Client: Which surface of the target does this binder cover?

Consultant: Mostly one face of a helix, where alanines and an isoleucine lie among charged and polar residues, plus a neighboring patch around a proline. The target is the ribosomal N-acetyltransferase YdaF from Burkholderiales.

Client: Here is its sequence: MAYTKTITTERLILRKPQPSDEADFFAMHADPEVMRYFSEPPWQDASIAARKLAEDIAAFESEEFFRFAVTLKATGEYMGSCSLFSEHRQNRRAEIGYALARPHWGKGYMQEALSALLEYAFIERDLNRLEADIDPLNTASASALERQGFSKEGFLPERWIVGGHVSDTALYGLLRRTWEARRKGAA

And here is the starting minibinder, 67 residues long: MSPAARGLYALLKALGLSEDVMYYYSRVAVEYYEEKEREGTITEKERKKLVAYRGLFAVLKERREAQ

Predicted starting complex, target first:
């Protein structure tokens, strides 16, 4: 049922993407500041958003990957996304991603969403390891991951070539036992 | 296939979606708009979308089951 695909926090609901998200999904990815460290340019055509939203909805339904819509509980407003993807069942690992529309920055929403996503991944999905691939220059994202207990594990030069643009990866990782220890030792 | 479903199929095909993606997406879209209908929040524009998605899903389901 939908319960296992909906995550509720103090201020947020992380839910399955839905057709009505398209305009907000496009607006977020059309924003150059949101896309600053992405390997692709800001989206200039709503058809890109239409295609990717349909793919996200289908992936959620088939359980191929999960791009949750992050919404404000009080209003239902779409604020961004957080994702669990590249899941490898035998090795019990997956990758995470996230983005927040610019009006919602600086209010602790992304940390709240990430904390909930990590609990879902480690407890509901029974994963052992989570990874994040970020642009090495994205110090805000690096700080967000570190606050959740991730550590930088590697630098992978020229890992991406997209549209002729070459970019590096800073690889971050978090083990379940580290996540669990931080929860018990938090003061 | 109804004219509305044919139009929708053509649109989704032009977006580059595979029939597999169209199958799952149309199923979710039908469920989403049917829920709005049950809640009394569906608009007339959305009702037209529901009709189109129902027709598309029925065809895609039939094709998938024939495999």
């Amino acid at each position: 049922m939908a319960y296992t695909k909906t995550i509720t926090t103090e201020r947020l609901i992380l839910r399955k993407p839905q057709p009505s998200d398209e305009a907000d999904f496009f607006a977020m990815h059309a924003d150059p500041e949101v896309m600053r460290y992405f390997s692709e340019p800001p989206w200039q055509d709503a058809s890109i958003a239409a295609r990717k939203l349909a793919e996200d909805i289908a992936a959620f339904e088939s359980e191929e990957f999960f791009r949750f819509a992050v919404t404000l509980k009080a209003t239902g407003e779409y604020m961004g996304s957080c994702s669990l993807f590249s899941e490898h069942r035998q090795n019990r690992r997956a990758e995470i991603g996230y983005a927040l529309a610019r009006p919602h920055w600086g209010k602790g929403y992304m940390q709240e969403a990430l904390s909930a996503l990590l609990e879902y991944a480690f407890i509901e999905r029974d994963l052992n390891r989570l990874e994040a691939d970020i642009d090495p220059l994205n110090t805000a994202s690096a700080s967000a991951l570190e606050r959740q207990g991730f550590s930088k594990e590697g630098f992978l030069p020229e890992r991406w070539i997209v549209g002729g643009h070459v970019s590096d990866t800073a690889l971050y990782g978090l083990l379940r036992r580290t996540w669990e220890a931080r929860r018990k030792g938090a003061a | 296939m109804s004219p509305a479903a044919r139009g929708l199929y053509a649109l989704l095909k032009a977006l580059g979606l595979s029939e597999d993606v169209m199958y799952y997406y149309s199923r979710v879209a039908v469920e989403y708009y049917e829920e709005k209908e049950r809640e009394g929040t569906i608009t007339e524009k959305e009702r037209k979308k529901l009709v189109a998605y129902r027709g598309l899903f029925a065809v895609l389901k039939e094709r998938r089951e024939a495999q």

How do they fit together?

Consultant: All the structures and binding effects we discuss are computed, not measured. The binder's Leu15, in helix 1, and Leu17, in the following loop, cover the target helix from Ser47 to Ala54. Binder helix 2 continues along it with Val21, Tyr24, Tyr25, Arg27 and Val28, while its Tyr32 reaches the patch around target Pro19.

Client: The first round is Tyr25Val, in helix 2. What happens?

Consultant: Predicted affinity decreases sharply. Tyr25 lies against the target's Ala54 and Ile57, and with valine the calculation finds no reliable binding arrangement. A short, branched side chain probably cannot reach across this nonpolar patch as the ring does. The starting design remains the current lead.

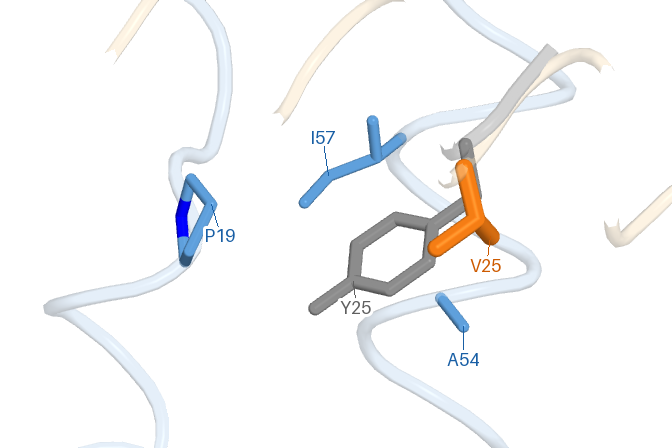
Tyr25Val overlaid on the earlier design's pose near target Pro19, Ala54 and Ile57, with the old side chain gray, the new one orange and target residues blue. Throughout, dashed lines are the polar contacts of just the one model drawn; only those that persist from model to model count as bonds in the text.

Client: What about Leu15Ile, in helix 1?

Consultant: It is predicted to be tolerated, with no clear gain, so leucine stays. Leucine touches target Ser47 and Ala50, whereas isoleucine touches Ala50 and Arg51 and makes a backbone hydrogen bond to Arg51. These equally sized hydrophobic residues seem to trade comparable contacts.

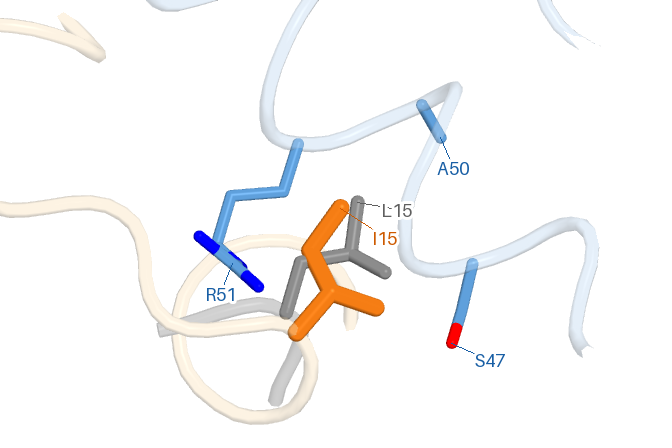
Leu15Ile beside target Ser47, Ala50 and Arg51.

Client: And Leu17Phe, in the loop?

Consultant: The calculation strongly disfavors it. Leu17 rests on the target's Arg51 and Ala54, while the phenylalanine variant cannot be placed with confidence. The rigid ring may be too bulky for a space that suits leucine.

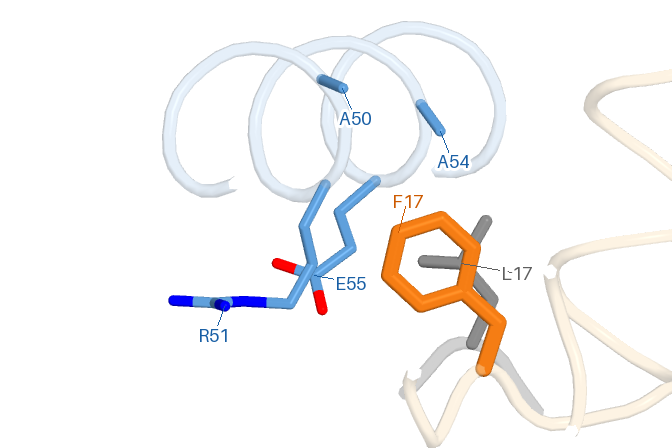
Leu17Phe overlaid on the earlier pose, with target Ala50, Arg51, Ala54 and Glu55.

Client: How does Leu11Arg, in helix 1, fare?

Consultant: Predicted affinity increases, and this variant becomes the current lead. Neither residue holds a consistent contact with the target, so the contacts do not explain the gain.

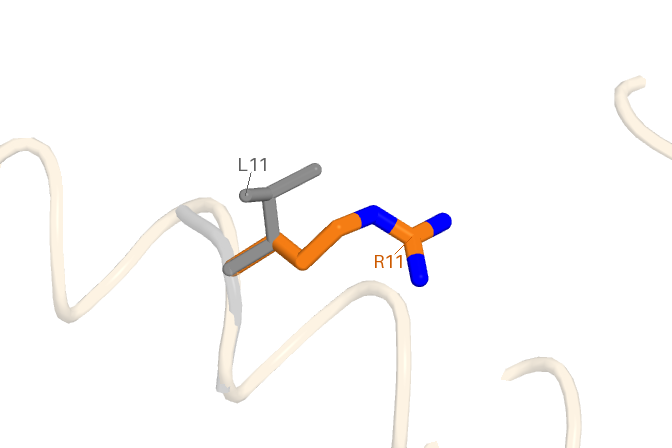
Leu11Arg, with no target residue near enough to show.

Client: With Arg11 in place, what does Glu31Asp do in helix 2?

Consultant: It is predicted to be damaging, so Glu31 stays. That glutamate sits near the target's similarly charged Glu61, and aspartate has no lasting target contact. Easing the repulsion might be expected to help, but aspartate's weaker tendency to form a helix may cost more.

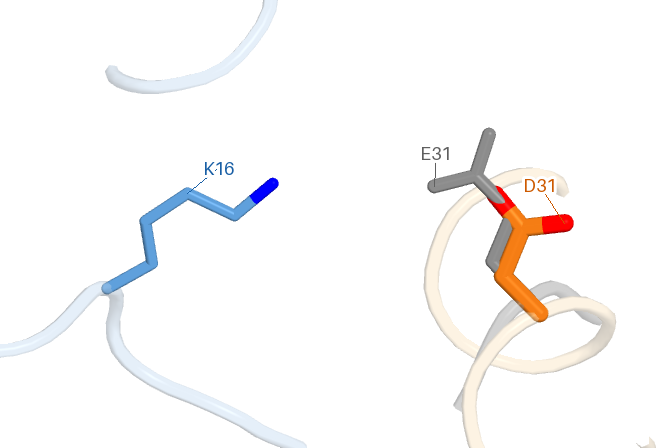
Glu31Asp shown with target Lys16.

Client: What comes of Leu15Tyr?

Consultant: Predicted affinity decreases. Tyrosine keeps leucine's contacts with target Ser47 and Ala50 and adds Arg51. Touching more of the target need not mean fitting it better, and the large ring may sit less comfortably here than a compact aliphatic group.

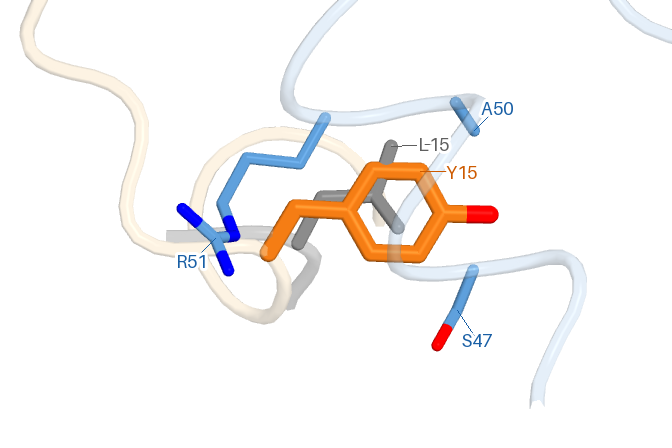
Leu15Tyr beside target Ser47, Ala50 and Arg51.

Client: And Tyr32Phe, in helix 2?

Consultant: This substitution is favored by the calculation and joins Arg11 in the current lead. Both rings lie against target Gln18, Pro19 and Ser20, but phenylalanine gives up the hydrogen bond to Ser20. Ring packing appears to be what matters, and the hydroxyl's bond may not repay the cost of taking it out of water.

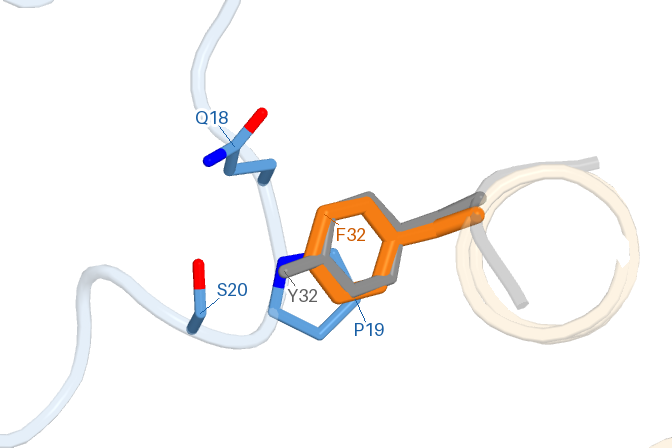
Tyr32Phe against target Gln18, Pro19 and Ser20.

Client: What about Tyr33Val, next door?

Consultant: It is disfavored, and Tyr33 is kept. Tyrosine only grazes target Pro19, and valine makes no persistent contact. Losing that light touch may contribute, as may valine's poorer fit in a helix.

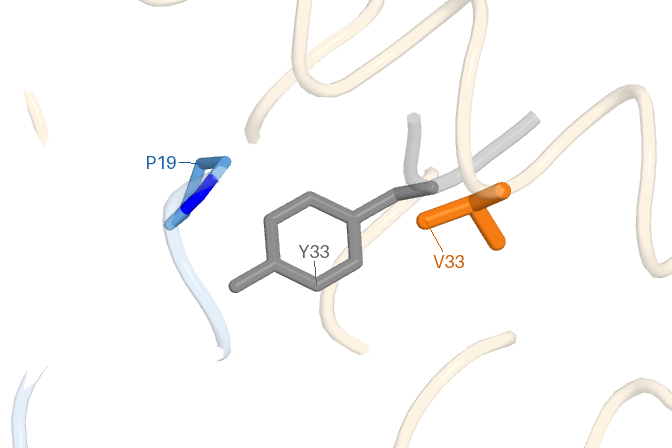
Tyr33Val near target Pro19.

Client: How does the loop respond to Leu17Lys?

Consultant: Predicted affinity falls steeply. In the current lead, Leu17 nestles against target Arg51, Ala54 and Glu55, but with lysine no dependable bound structure emerges. Although lysine could in principle pair with Glu55, this spot seems to need nonpolar packing, and Arg51 could repel the new charge.

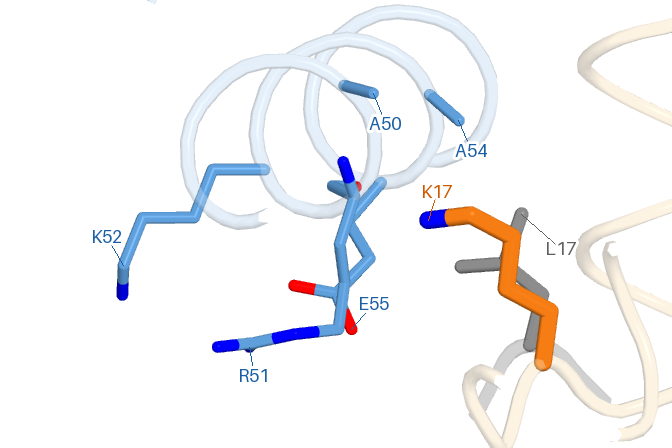
Leu17Lys overlaid on the earlier pose, with target Ala50, Arg51, Lys52, Ala54 and Glu55.

Client: What does the round with Tyr24Gln, in helix 2, show?

Consultant: Predicted affinity is essentially unchanged, and the current lead keeps tyrosine. The ring spans target Ala58, Glu61 and Ser62, while glutamine touches only Ala58. This suggests that the ring's contacts with Glu61 and Ser62 add little.

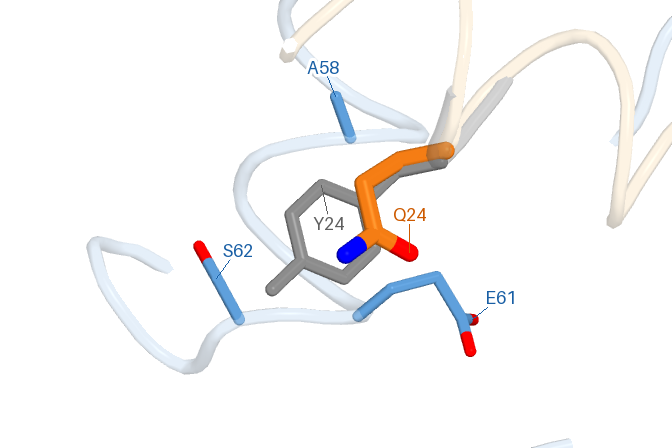
Tyr24Gln with target Ala58, Glu61 and Ser62.

Client: And Arg27Lys, a turn further along?

Consultant: It is predicted to be advantageous and is carried forward with Arg11 and Phe32. Arginine and lysine each form a salt bridge with target Glu61, so the charge pairing survives. The contacts do not reveal why lysine does better.

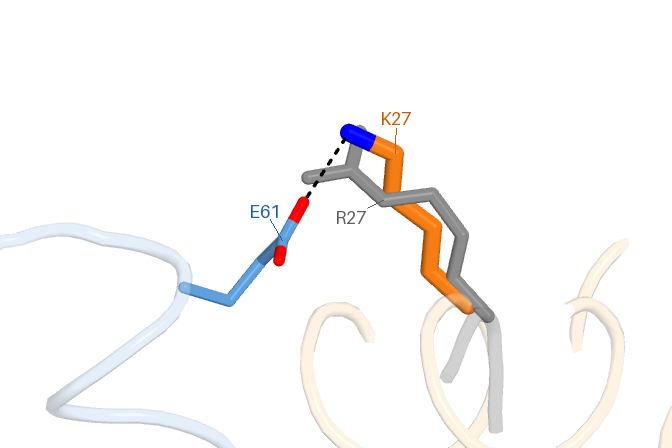
Arg27Lys facing target Glu61.

Client: What is the effect of Leu15Ser?

Consultant: It is predicted to be severely damaging. Leu15 now covers target Ser47, Ala50 and Arg51, whereas serine merely brushes Arg51. A small polar side chain probably leaves the nonpolar surface around Ala50 uncovered.

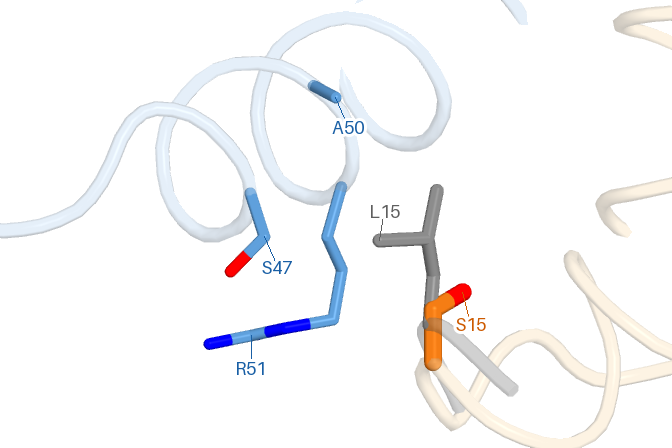
Leu15Ser beside target Ser47, Ala50 and Arg51.

Client: How does Leu15Ile behave on the current lead?

Consultant: The calculation is again neutral, and leucine stays. Isoleucine retains target Ala50 and Arg51, drops Ser47 and adds the backbone hydrogen bond to Arg51. The binder's Leu17 also loses its contact with target Glu55. The gains and losses appear to cancel.

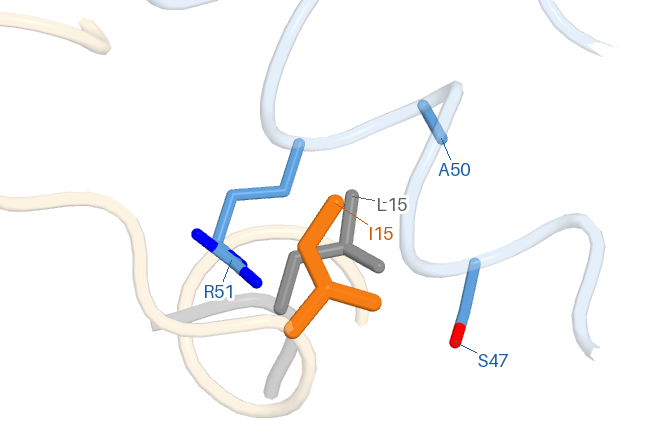
Leu15Ile in this round, with target Ser47, Ala50 and Arg51.

Client: What about Phe32Pro?

Consultant: It is heavily disfavored. Phenylalanine's packing against target Gln18, Pro19 and Ser20 shrinks to a faint touch on Gln18. Elsewhere, binder Tyr25 reaches target Pro19, binder Lys27 packs against target Glu61, and binder Glu31 forms a salt bridge with target Lys16. Those additions do not compensate, probably because proline both removes the ring and distorts helix 2.

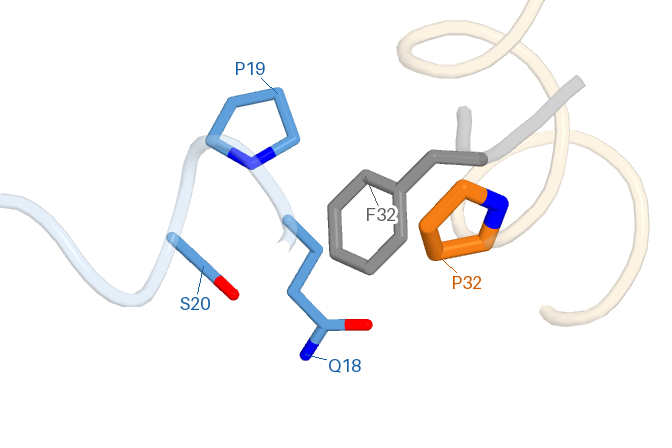
Phe32Pro near target Gln18, Pro19 and Ser20.

Client: And Leu8Ala, in helix 1?

Consultant: Predicted affinity increases, so Ala8 enters the current lead. Neither leucine nor alanine steadily touches the target, but the binder's Tyr25 gains a contact with target Pro19. The smaller residue may let the binder's helices settle differently, an indirect effect that remains uncertain.

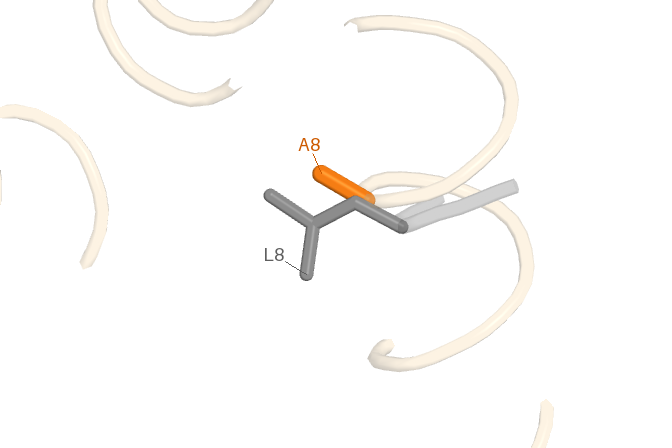
Leu8Ala, with no target residue close enough to draw.

Client: What happens with Leu17Glu?

Consultant: Predicted affinity decreases greatly, and leucine is retained. Of leucine's partners on the target, Arg51, Ala54 and Glu55, glutamate keeps only Glu55, bringing negative charges together. The binder's Val21 loses its contact with Glu55 as well. Repulsion and lost hydrophobic packing are both likely causes.

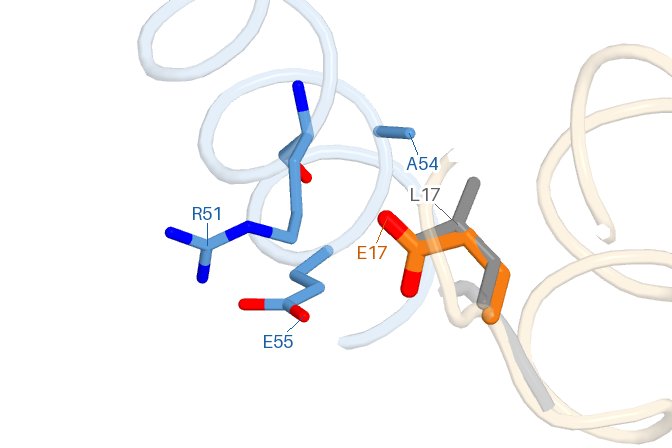
Leu17Glu beside target Arg51, Ala54 and Glu55.

Client: Which design ranks highest overall?

Consultant: The one carrying Leu8Ala, Leu11Arg, Arg27Lys and Tyr32Phe. The calculation strongly favors it over the start and models its interface with confidence.

Its sequence is: MSPAARGAYARLKALGLSEDVMYYYSKVAVEFYEEKEREGTITEKERKKLVAYRGLFAVLKERREAQ

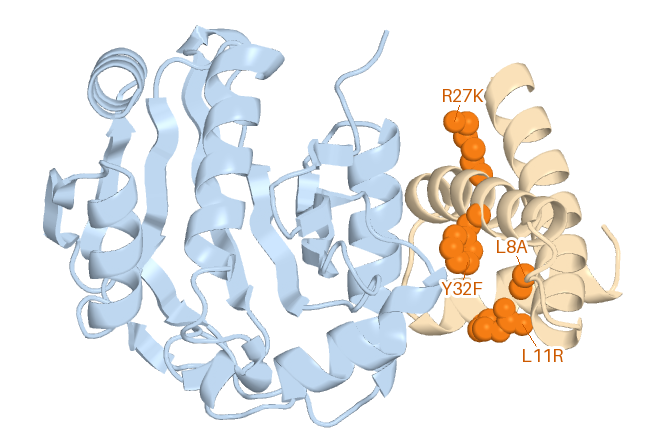
The whole final complex, with the target pale blue, the binder pale orange and the side chains that differ from the start as orange spheres.

Client: So what does this target want from a binder?

Consultant: The predictions favor well-fitted hydrophobic side chains at binder positions 15, 17, 25 and 32. Position 15 takes leucine or isoleucine over target Ala50 and Arg51, and position 17 prefers leucine against Arg51, Ala54 and Glu55. Tyrosine at 25 covers target Pro19, Ala54 and Ile57, while phenylalanine at 32 covers Gln18 to Ser20 without needing a hydrogen bond.

Around these, lysine is preferred to arginine at 27 for pairing with target Glu61, and position 24 accepts tyrosine or glutamine. The binder's Val21 and Val28 also line the interface, though no substitution tests them. Away from the target, the calculation favors Ala8 and Arg11.

The predictions argue most strongly against phenylalanine or either charge at 17, serine at 15, valine at 25 and proline at 32. They also disfavor tyrosine at 15, aspartate at 31 and valine at 33.